# A nanobody against a DUF1801 protein, side chain by side chain

Our starting design was a nanobody that sat with all three CDR loops, and part of its framework, against a DUF1801 domain-containing protein from Bacillota. Every structure and binding outcome here was computed, and none was measured in an assay.

The target: MKKNEQNVHTYIQSFPAHVQVKLQKLREIIKQCDPDVEEKIAWGVPTFYDHGYLLQIAAYQTYIGFYTNPEALQHFEKRLAPYKTNHKNTTHLPLDVDIDETLIKDMVTYCVQMNRKKSK

The starting nanobody: QLQLVESGGGLVQAGGSMRLSCAASRNVDIPVVGWHRQAPGKQRELVAKIIGDVLDYADSVKGRFTISRDNTKNTVYLQMNSLKVEDTAVYYCAAQYAGSPSDYWGQGTQVTVSS

Backbone model:
């Protein structure tokens, strides 16, 4: 296990440049969809929080793990068909494929709405 | 609502083995689950985790500890082999579930390794 990074910025800096670009893009999309989001390191990976844990991202050798609630994967199942998933909470975003920004925005927005609905 | 209950801790001689269990109170697909430990006078530290389908370990336990999960039983395990006195700590099962207000933590189980 890598030594715990203190924040999302230093986590991203620990990777090669091409990985940093993808991580930064995801981070930017998440913040655009949810300007109130809190980002921090939890469980050694970037974790995003709004009325509870929202989602996590983690970089691996060939992909970025995109971890959301099961309802999101079920809701977006058809659009997630090109991606490897565990059909529950994990979507693999390959490092050699451009990020589908519209899909990511839609998924993040859905997760934010679900979190805020549950908190009422 | 989600409750985590640890079991399996106790006293063991150095070089011995012990298996910790963490039973979840409901059948959910938890993306992040794992074990932390806190030795006397030290900060709580992450020992082993499962994020999605990826397993990872603190350097101090690699090769000696194995995390696993049985989704049919909603249970996570920590197999601890070749135990050392410095493994003495309270071990906590913890899980993160999207949409929850905070991490879920068990009450902790004491592991004491005697020389």
């Amino acid at each position: 296990m890598k030594k715990n990074e203190q924040n999302v910025h230093t986590y991203i800096q620990s990777f090669p440049a091409h990985v940093q670009v993808k991580l930064q893009k995801l981070r930017e999309i998440i913040k655009q969809c949810d300007p109130d989001v809190e980002e921090k390191i939890a469980w050694g990976v970037p974790t995003f929080y709004d009325h509870g844990y929202l989602l996590q991202i983690a970089a691996y050798q060939t992909y970025i793990g995109f971890y959301t609630n099961p309802e999101a994967l079920q809701h977006f199942e058809k659009r997630l068909a090109p991606y490897k998933t565990n059909h529950k909470n994990t979507t693999h975003l390959p490092l050699d494929v451009d990020i589908d920004e519209t899909l990511i925005k839609d998924m993040v927005t859905y997760c934010v709405q679900m979190n805020r609905k549950k908190s009422k | 609502q989600l409750q985590l209950v640890e079991s399996g801790g106790g006293l063991v001689q150095a070089g011995g083995s012990m298996r910790l269990s963490c039973a979840a109170s409901r059948n959910v697909d938890i993306p992040v689950v794992g074990w932390h430990r806190q030795a006397p006078g030290k900060q709580r530290e992450l020992v082993a985790k499962i994020i999605g389908d990826v397993l990872d370990y603190a350097d101090s336990v690699k090769g000696r500890f194995t995390i696993s999960r049985d989704n049919t039983k909603n249970t996570v395990y920590l197999q601890m082999n070749s135990l050392k006195v410095e493994d003495t700590a309270v071990y906590y099962c913890a899980a993160q579930y999207a949409g929850s207000p905070s991490d879920y933590w068990g009450q902790g189980t004491q592991v004491t390794v005697s020389s």

Numbering runs sequentially along each chain, without an antibody scheme. The target's W43 was surrounded by binder residues V32, H36, L46, K49 and A94. CDR3 ran alongside target Y53, making backbone hydrogen bonds to it, while CDR2 covered target V45, Y60 and Y67. In CDR1, D29 formed a salt bridge with target K88.

## CDR2 and CDR3 against the target's aromatic residues

The first variant combined G34N in CDR1 with P101K in CDR3, and it was predicted to be very harmful. G34 had only grazed target W43, and P101 target G52, yet the variant could not be placed reliably. Asparagine may have crowded the tryptophan, or lysine may have been unwelcome, but we cannot separate the two.

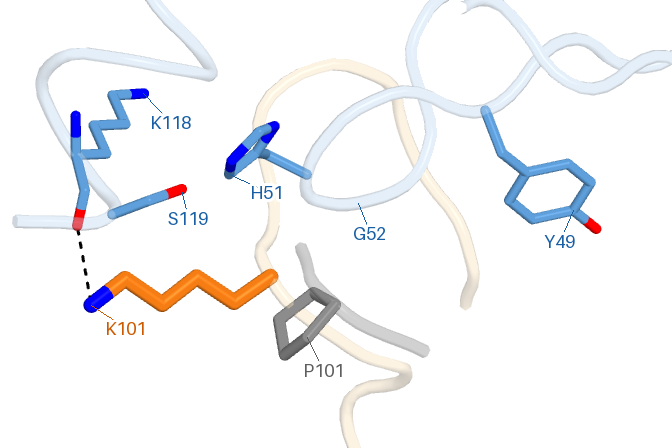
P101K near target Y49, H51, G52, K118 and S119, with the old side chain gray, the new one orange and target residues blue. Each close-up shows one of several predicted models, with close polar atoms joined by dashes; the discussion ignores those that don't recur across predictions.

Next came V54N, L55T and P101S, together predicted to be harmless but no help. In CDR2, N54 kept valine's contact with target Y60 and added a hydrogen bond to target Y63. Binder position 55 stayed out of steady contact, and 101 remained marginal. An added hydrogen bond need not pay, since its partners must give up water. The starting design remained the current lead.

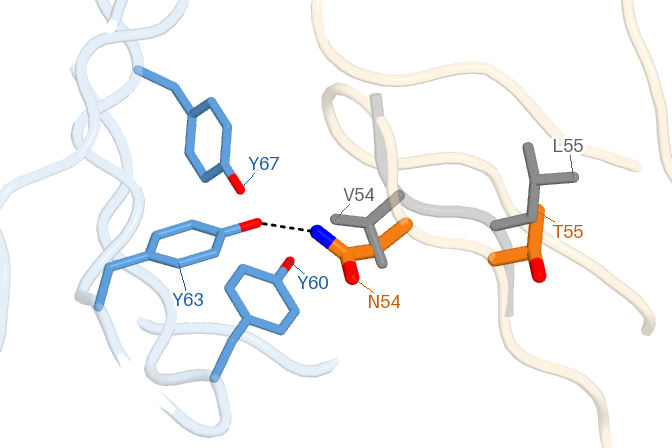
V54N and L55T, with target Y60, Y63 and Y67.

G52A, alone in CDR2, was computed to be unfavorable. The glycine had brushed target Y67, N89 and T90, and alanine now rested against Y67 and T90. Why would more contact do worse? Perhaps the methyl group was a tight fit, or the loop needed glycine's backbone freedom.

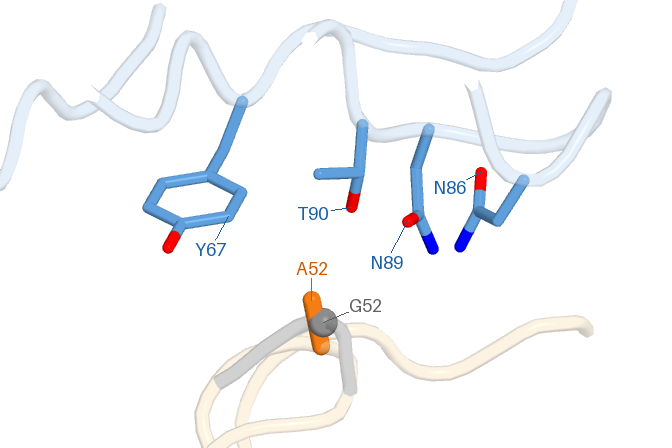
G52A beside target Y67, N86, N89 and T90.

For D103P in CDR3, the predicted effect was strongly negative. The aspartate had lain against target Y53 and hydrogen-bonded to it, and with proline no dependable binding mode emerged. Proline removes that polar group and also restricts the backbone, and either could explain the loss.

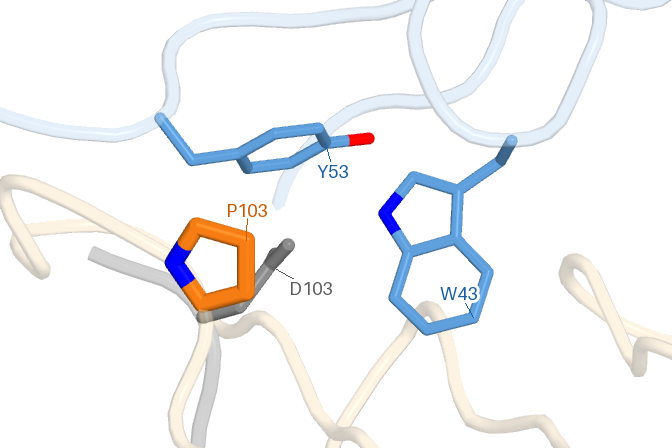
D103P, with target W43 and Y53.

The combination of D53K, P101M and D103N was computed to be highly unfavorable. The complex was too uncertain to read new contacts from. Binder D53 had been at the fringe of target Y63 and H92, and lysine reversed its charge. Asparagine kept roughly the shape of D103 without the charge, so losing either carboxylate might have mattered.

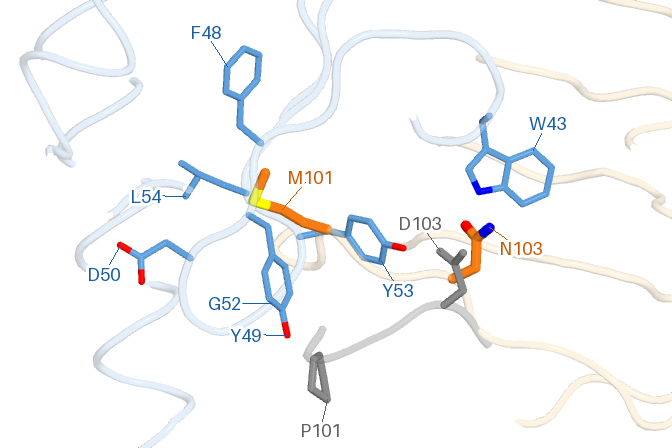
P101M and D103N laid onto the earlier design's pose, with target W43, F48, Y49, D50, G52, Y53 and L54.

I51L with P101Y was predicted to be helpful, and this variant became the current lead. In CDR2, leucine covered target V45 and Y67 as isoleucine had. In CDR3, tyrosine lay against target H51 and G52, a loop that proline had hardly reached. The broad ring is a plausible source of the gain, though the mutations were not separated.

The surroundings shifted too. Binder I30 gained a backbone hydrogen bond to target N89, binder P31 met target Y53, and binder Q96 lost its hydrogen bond to target Q56. In this design, binder Q96 bonded to target Y49, and binder D103 to target W43.

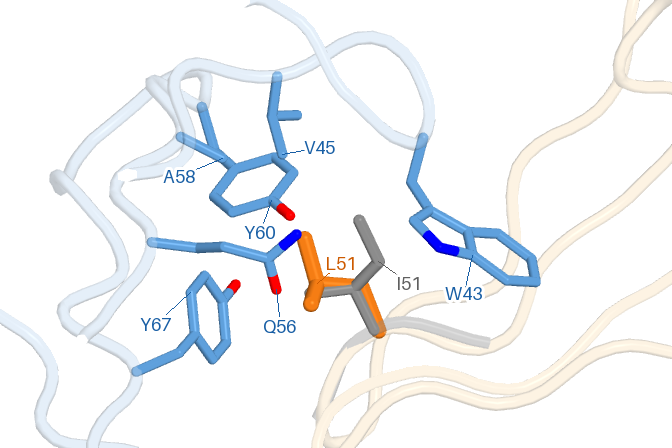
I51L among target W43, V45, Q56, A58, Y60 and Y67.

On that new background, Y97R and D103S had a sharply negative predicted effect. No trustworthy pose was found. Binder Y97 had only skimmed target Y53, whereas D103 had held the hydrogen bond to target W43, so the shorter, neutral serine is a reasonable suspect.

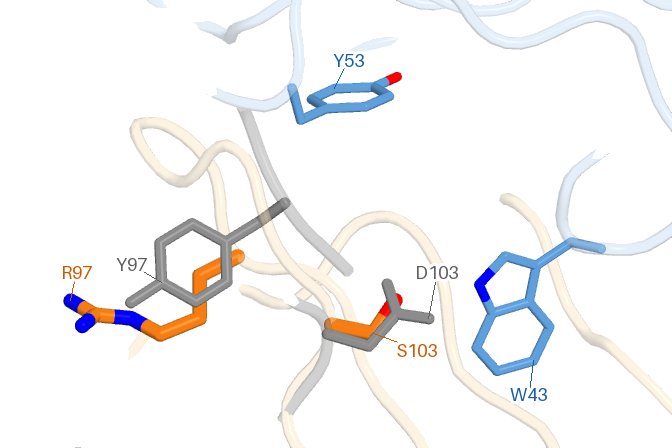
D103S and Y97R laid onto the earlier design's pose, with target W43 and Y53.

A variant carrying D53E, Y97I and D103K was predicted to be very harmful. The longer E53 reached target N86, and I97 stayed at the edge of target Y53. K103 lay against target W43 without aspartate's hydrogen bond, which makes sense because lysine's side chain cannot accept one from an indole. Binder Q96 gained contact with W43, but binder I30 lost its bond to target N89, and binder L46 and D56 came away from target M1.

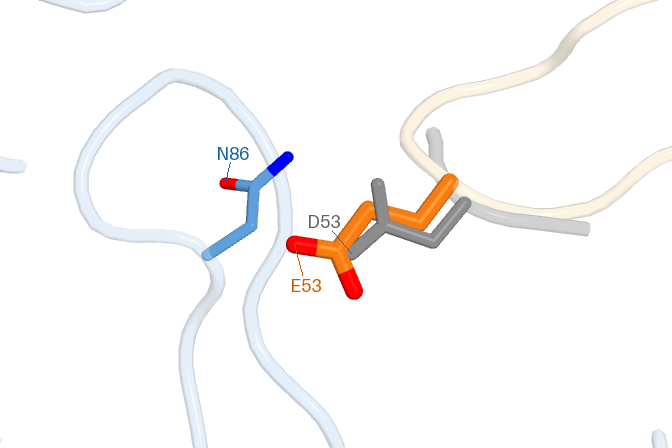
D53E beside target N86.

V54I, Q96L and Y97S together were computed to be neutral, and were not kept. I54 still met target Y60, and S97 scarcely reached target Y53. L96 retained glutamine's packing against Y53 but could not make its hydrogen bond to target Y49. Apparently that bond was dispensable, or its loss was offset.

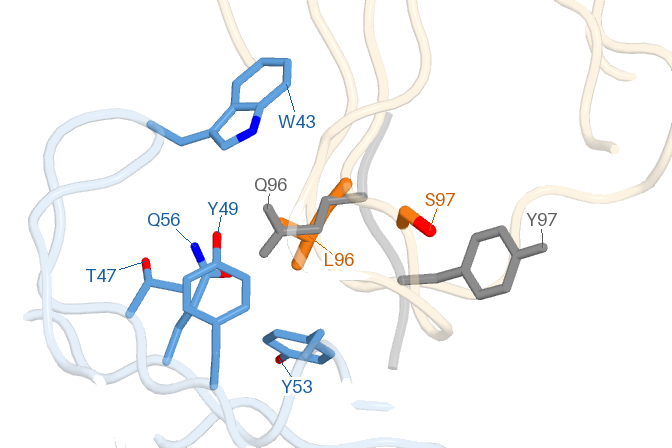
Q96L and Y97S, with target W43, T47, Y49, Y53 and Q56.

## CDR1 and its neighbors

Pairing V32A with the reversion L51I was computed to be strongly unfavorable. The partners did not change: A32 still touched target W43, and I51 target V45 and Y67. Alanine probably covered less of the tryptophan, and isoleucine's branching may have fitted less well, but the contacts do not settle it.

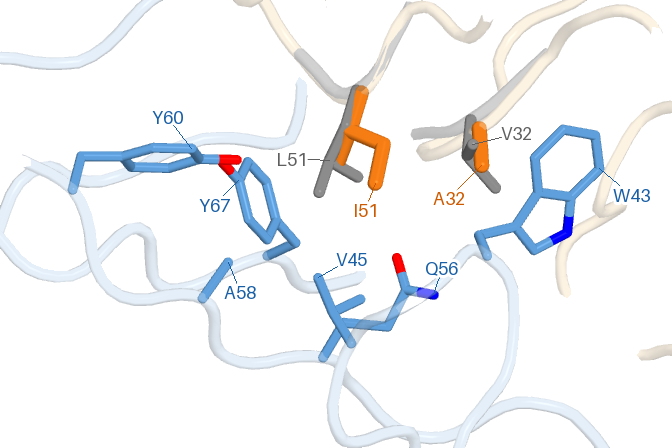
L51I and V32A, with target W43, V45, Q56, A58, Y60 and Y67.

The single CDR1 mutation D29F had a positive predicted effect and was carried into the current lead. Aspartate had rested against target P70 and K88, while phenylalanine spread over target N69, P70 and N89. Binder D59 regained a hydrogen bond to the backbone of target M1, and binder I30 lost its bond to N89. Here we can credit one mutation, and a likely reason is that proline and the neighboring loop surface suit a flat, nonpolar ring better than a carboxylate.

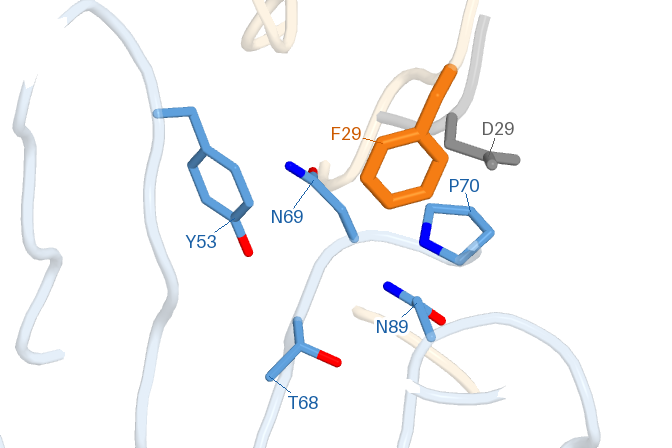
D29F, with the old binder laid onto the new pose, near target Y53, T68, N69, P70 and N89.

P31I with Y101L was predicted to be harmful. I31 kept proline's contact with target Y53. Binder Y101, however, had by now spanned target Y49, D50, H51 and G52 and hydrogen-bonded to the H51 backbone, while leucine merely brushed H51 and G52. The hydrogen bonds from binder D59 to target M1 and from binder Q96 to target Y49 also disappeared.

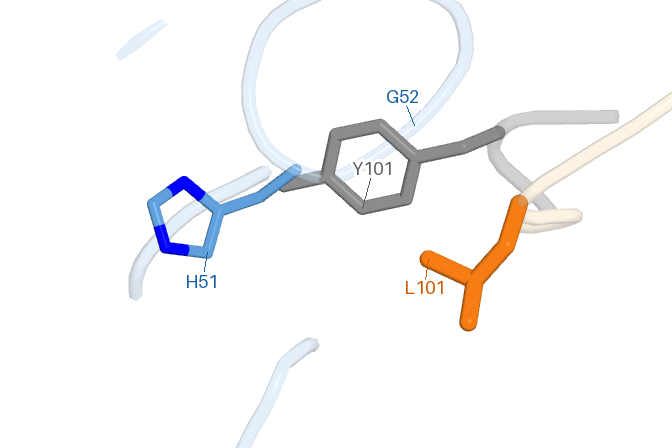
Y101L, with the old binder laid onto the new pose, near target H51 and G52.

When Y101L was paired with V33W instead, the predicted effect was again negative. Even as tryptophan, binder position 33 hardly met target W43. L101 packed only against target Y49, and binder S100 lost its backbone bond to target Y53. Both variants point to the value of tyrosine's reach and hydrogen bonding, although neither changed it alone.

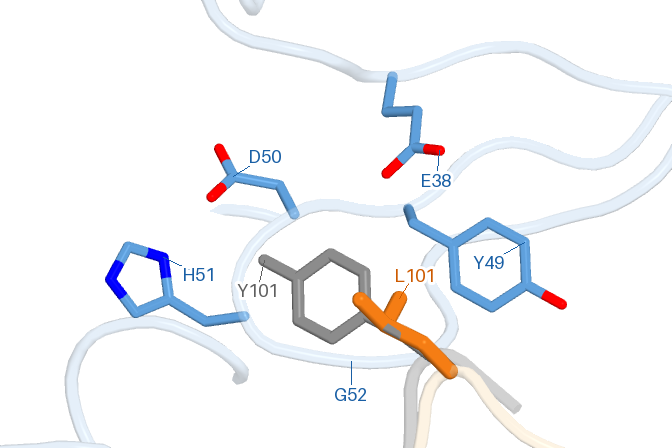
Y101L, with target E38, Y49, D50, H51 and G52.

## The target's strands, N-terminus and W43

V54L, Q96L and Y97A were computed to be favorable, and all three entered the current lead. L54 stayed on target Y60, L96 packed against target Y53 without the bond to target Y49, and A97 remained peripheral. Elsewhere, binder F29 reached target Y53, binder D53 settled against target T90, and the backbone of binder Y101 bonded to target K40.

Recall that Q96L had appeared in a neutral variant, with different companions and before F29 was present. A more nonpolar surround for target Y53 may have helped here, but no single mutation can claim the gain.

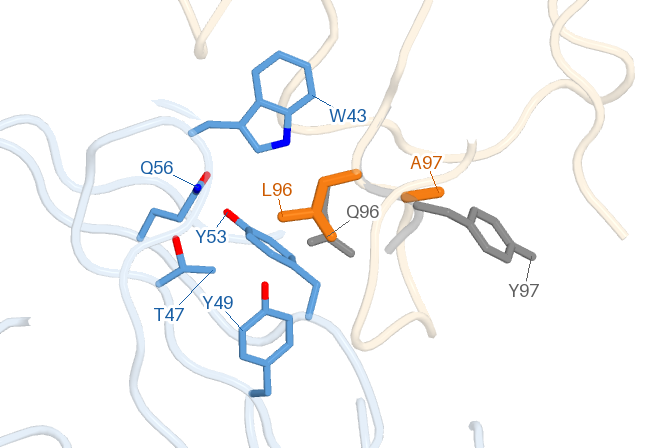
Q96L and Y97A, with target W43, T47, Y49, Y53 and Q56.

For L51Y with S100V, the predicted effect was severely negative, and the binder's placement became uncertain. L51 had nestled against target V45 and Y67, where tyrosine may have been too bulky. S100 had bonded to target Y53 through its backbone, an arrangement that a branched valine could have disturbed.

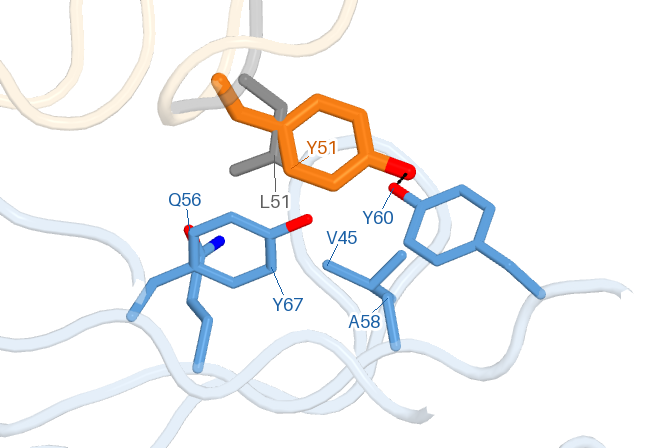
L51Y among target V45, Q56, A58, Y60 and Y67.

D56V in CDR2 was predicted to be harmless, with no gain, so the current lead stood. Valine gave up aspartate's contact with target M1, and binder L46 also left M1, while binder L96 picked up target Y49. This suggests some tolerance in the packing around the target's N-terminus.

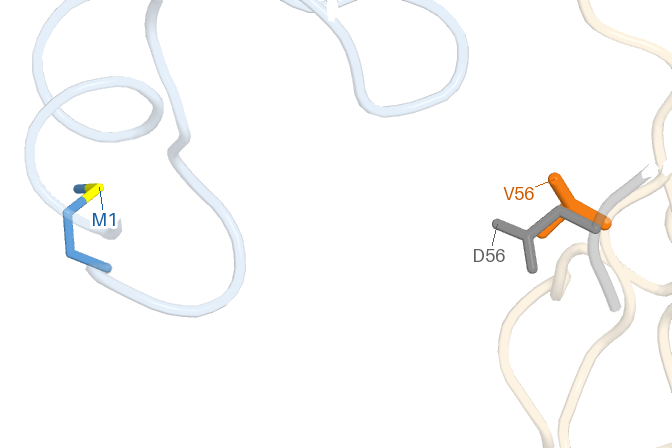
D56V near target M1.

Three aromatic mutations, V32F, V33Y and D103F, were computed to be highly unfavorable. F32 extended from target W43 to A42, V45 and Q56, while Y33 still only grazed W43. F103 touched target A42 and W43 but lacked aspartate's hydrogen bond. Crowding, the missing bond or both may have outweighed the wider contact.

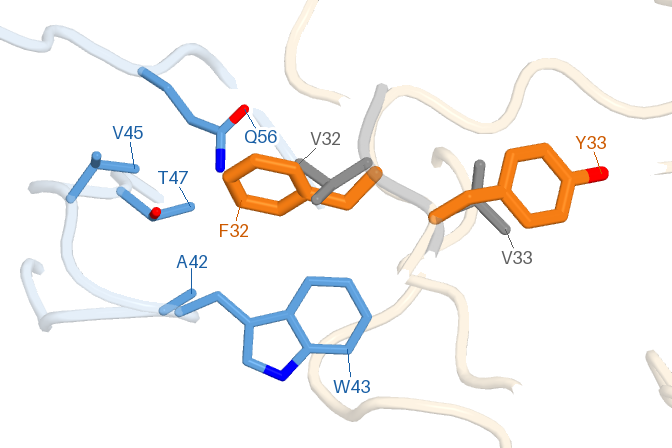
V32F and V33Y, with target A42, W43, V45, T47 and Q56.

## The whole interface

The best design overall carried D29F, I51L, V54L, Q96L, Y97A and P101Y. It was predicted to be far more favorable than the start, and its interface was modelled with confidence.

Its sequence: QLQLVESGGGLVQAGGSMRLSCAASRNVFIPVVGWHRQAPGKQRELVAKILGDLLDYADSVKGRFTISRDNTKNTVYLQMNSLKVEDTAVYYCAALAAGSYSDYWGQGTQVTVSS

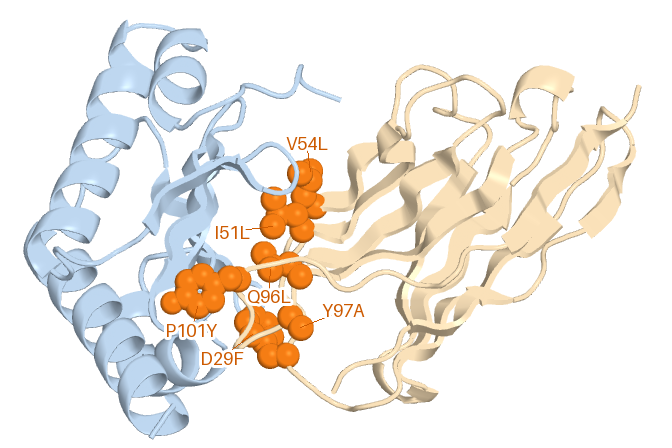
The final complex, with the target pale blue, the binder pale orange and side chains that differ from the start as orange spheres.

So what did this target want from a binder? Around target W43, the predictions favored keeping binder V32, H36, L46, K49 and A94, with D103 as a hydrogen-bonding partner. Around target Y53, they favored nonpolar packing from binder F29, P31 and L96, alongside the backbone bond from S100. Aromatic rings suited the target's loops, with binder F29 against target P70 and binder Y101 against target H51 and G52. In CDR2, the favored design placed leucines at 51 and 54 over target V45, Y67 and Y60, and kept glycine at 52.

The predictions argued against alanine at binder position 52 and against replacing D103, since every variant that lost this aspartate fared far worse. With less certainty, because other mutations came along, they also disfavored shrinking or enlarging V32, putting tyrosine at 51, and trading Y101 for leucine.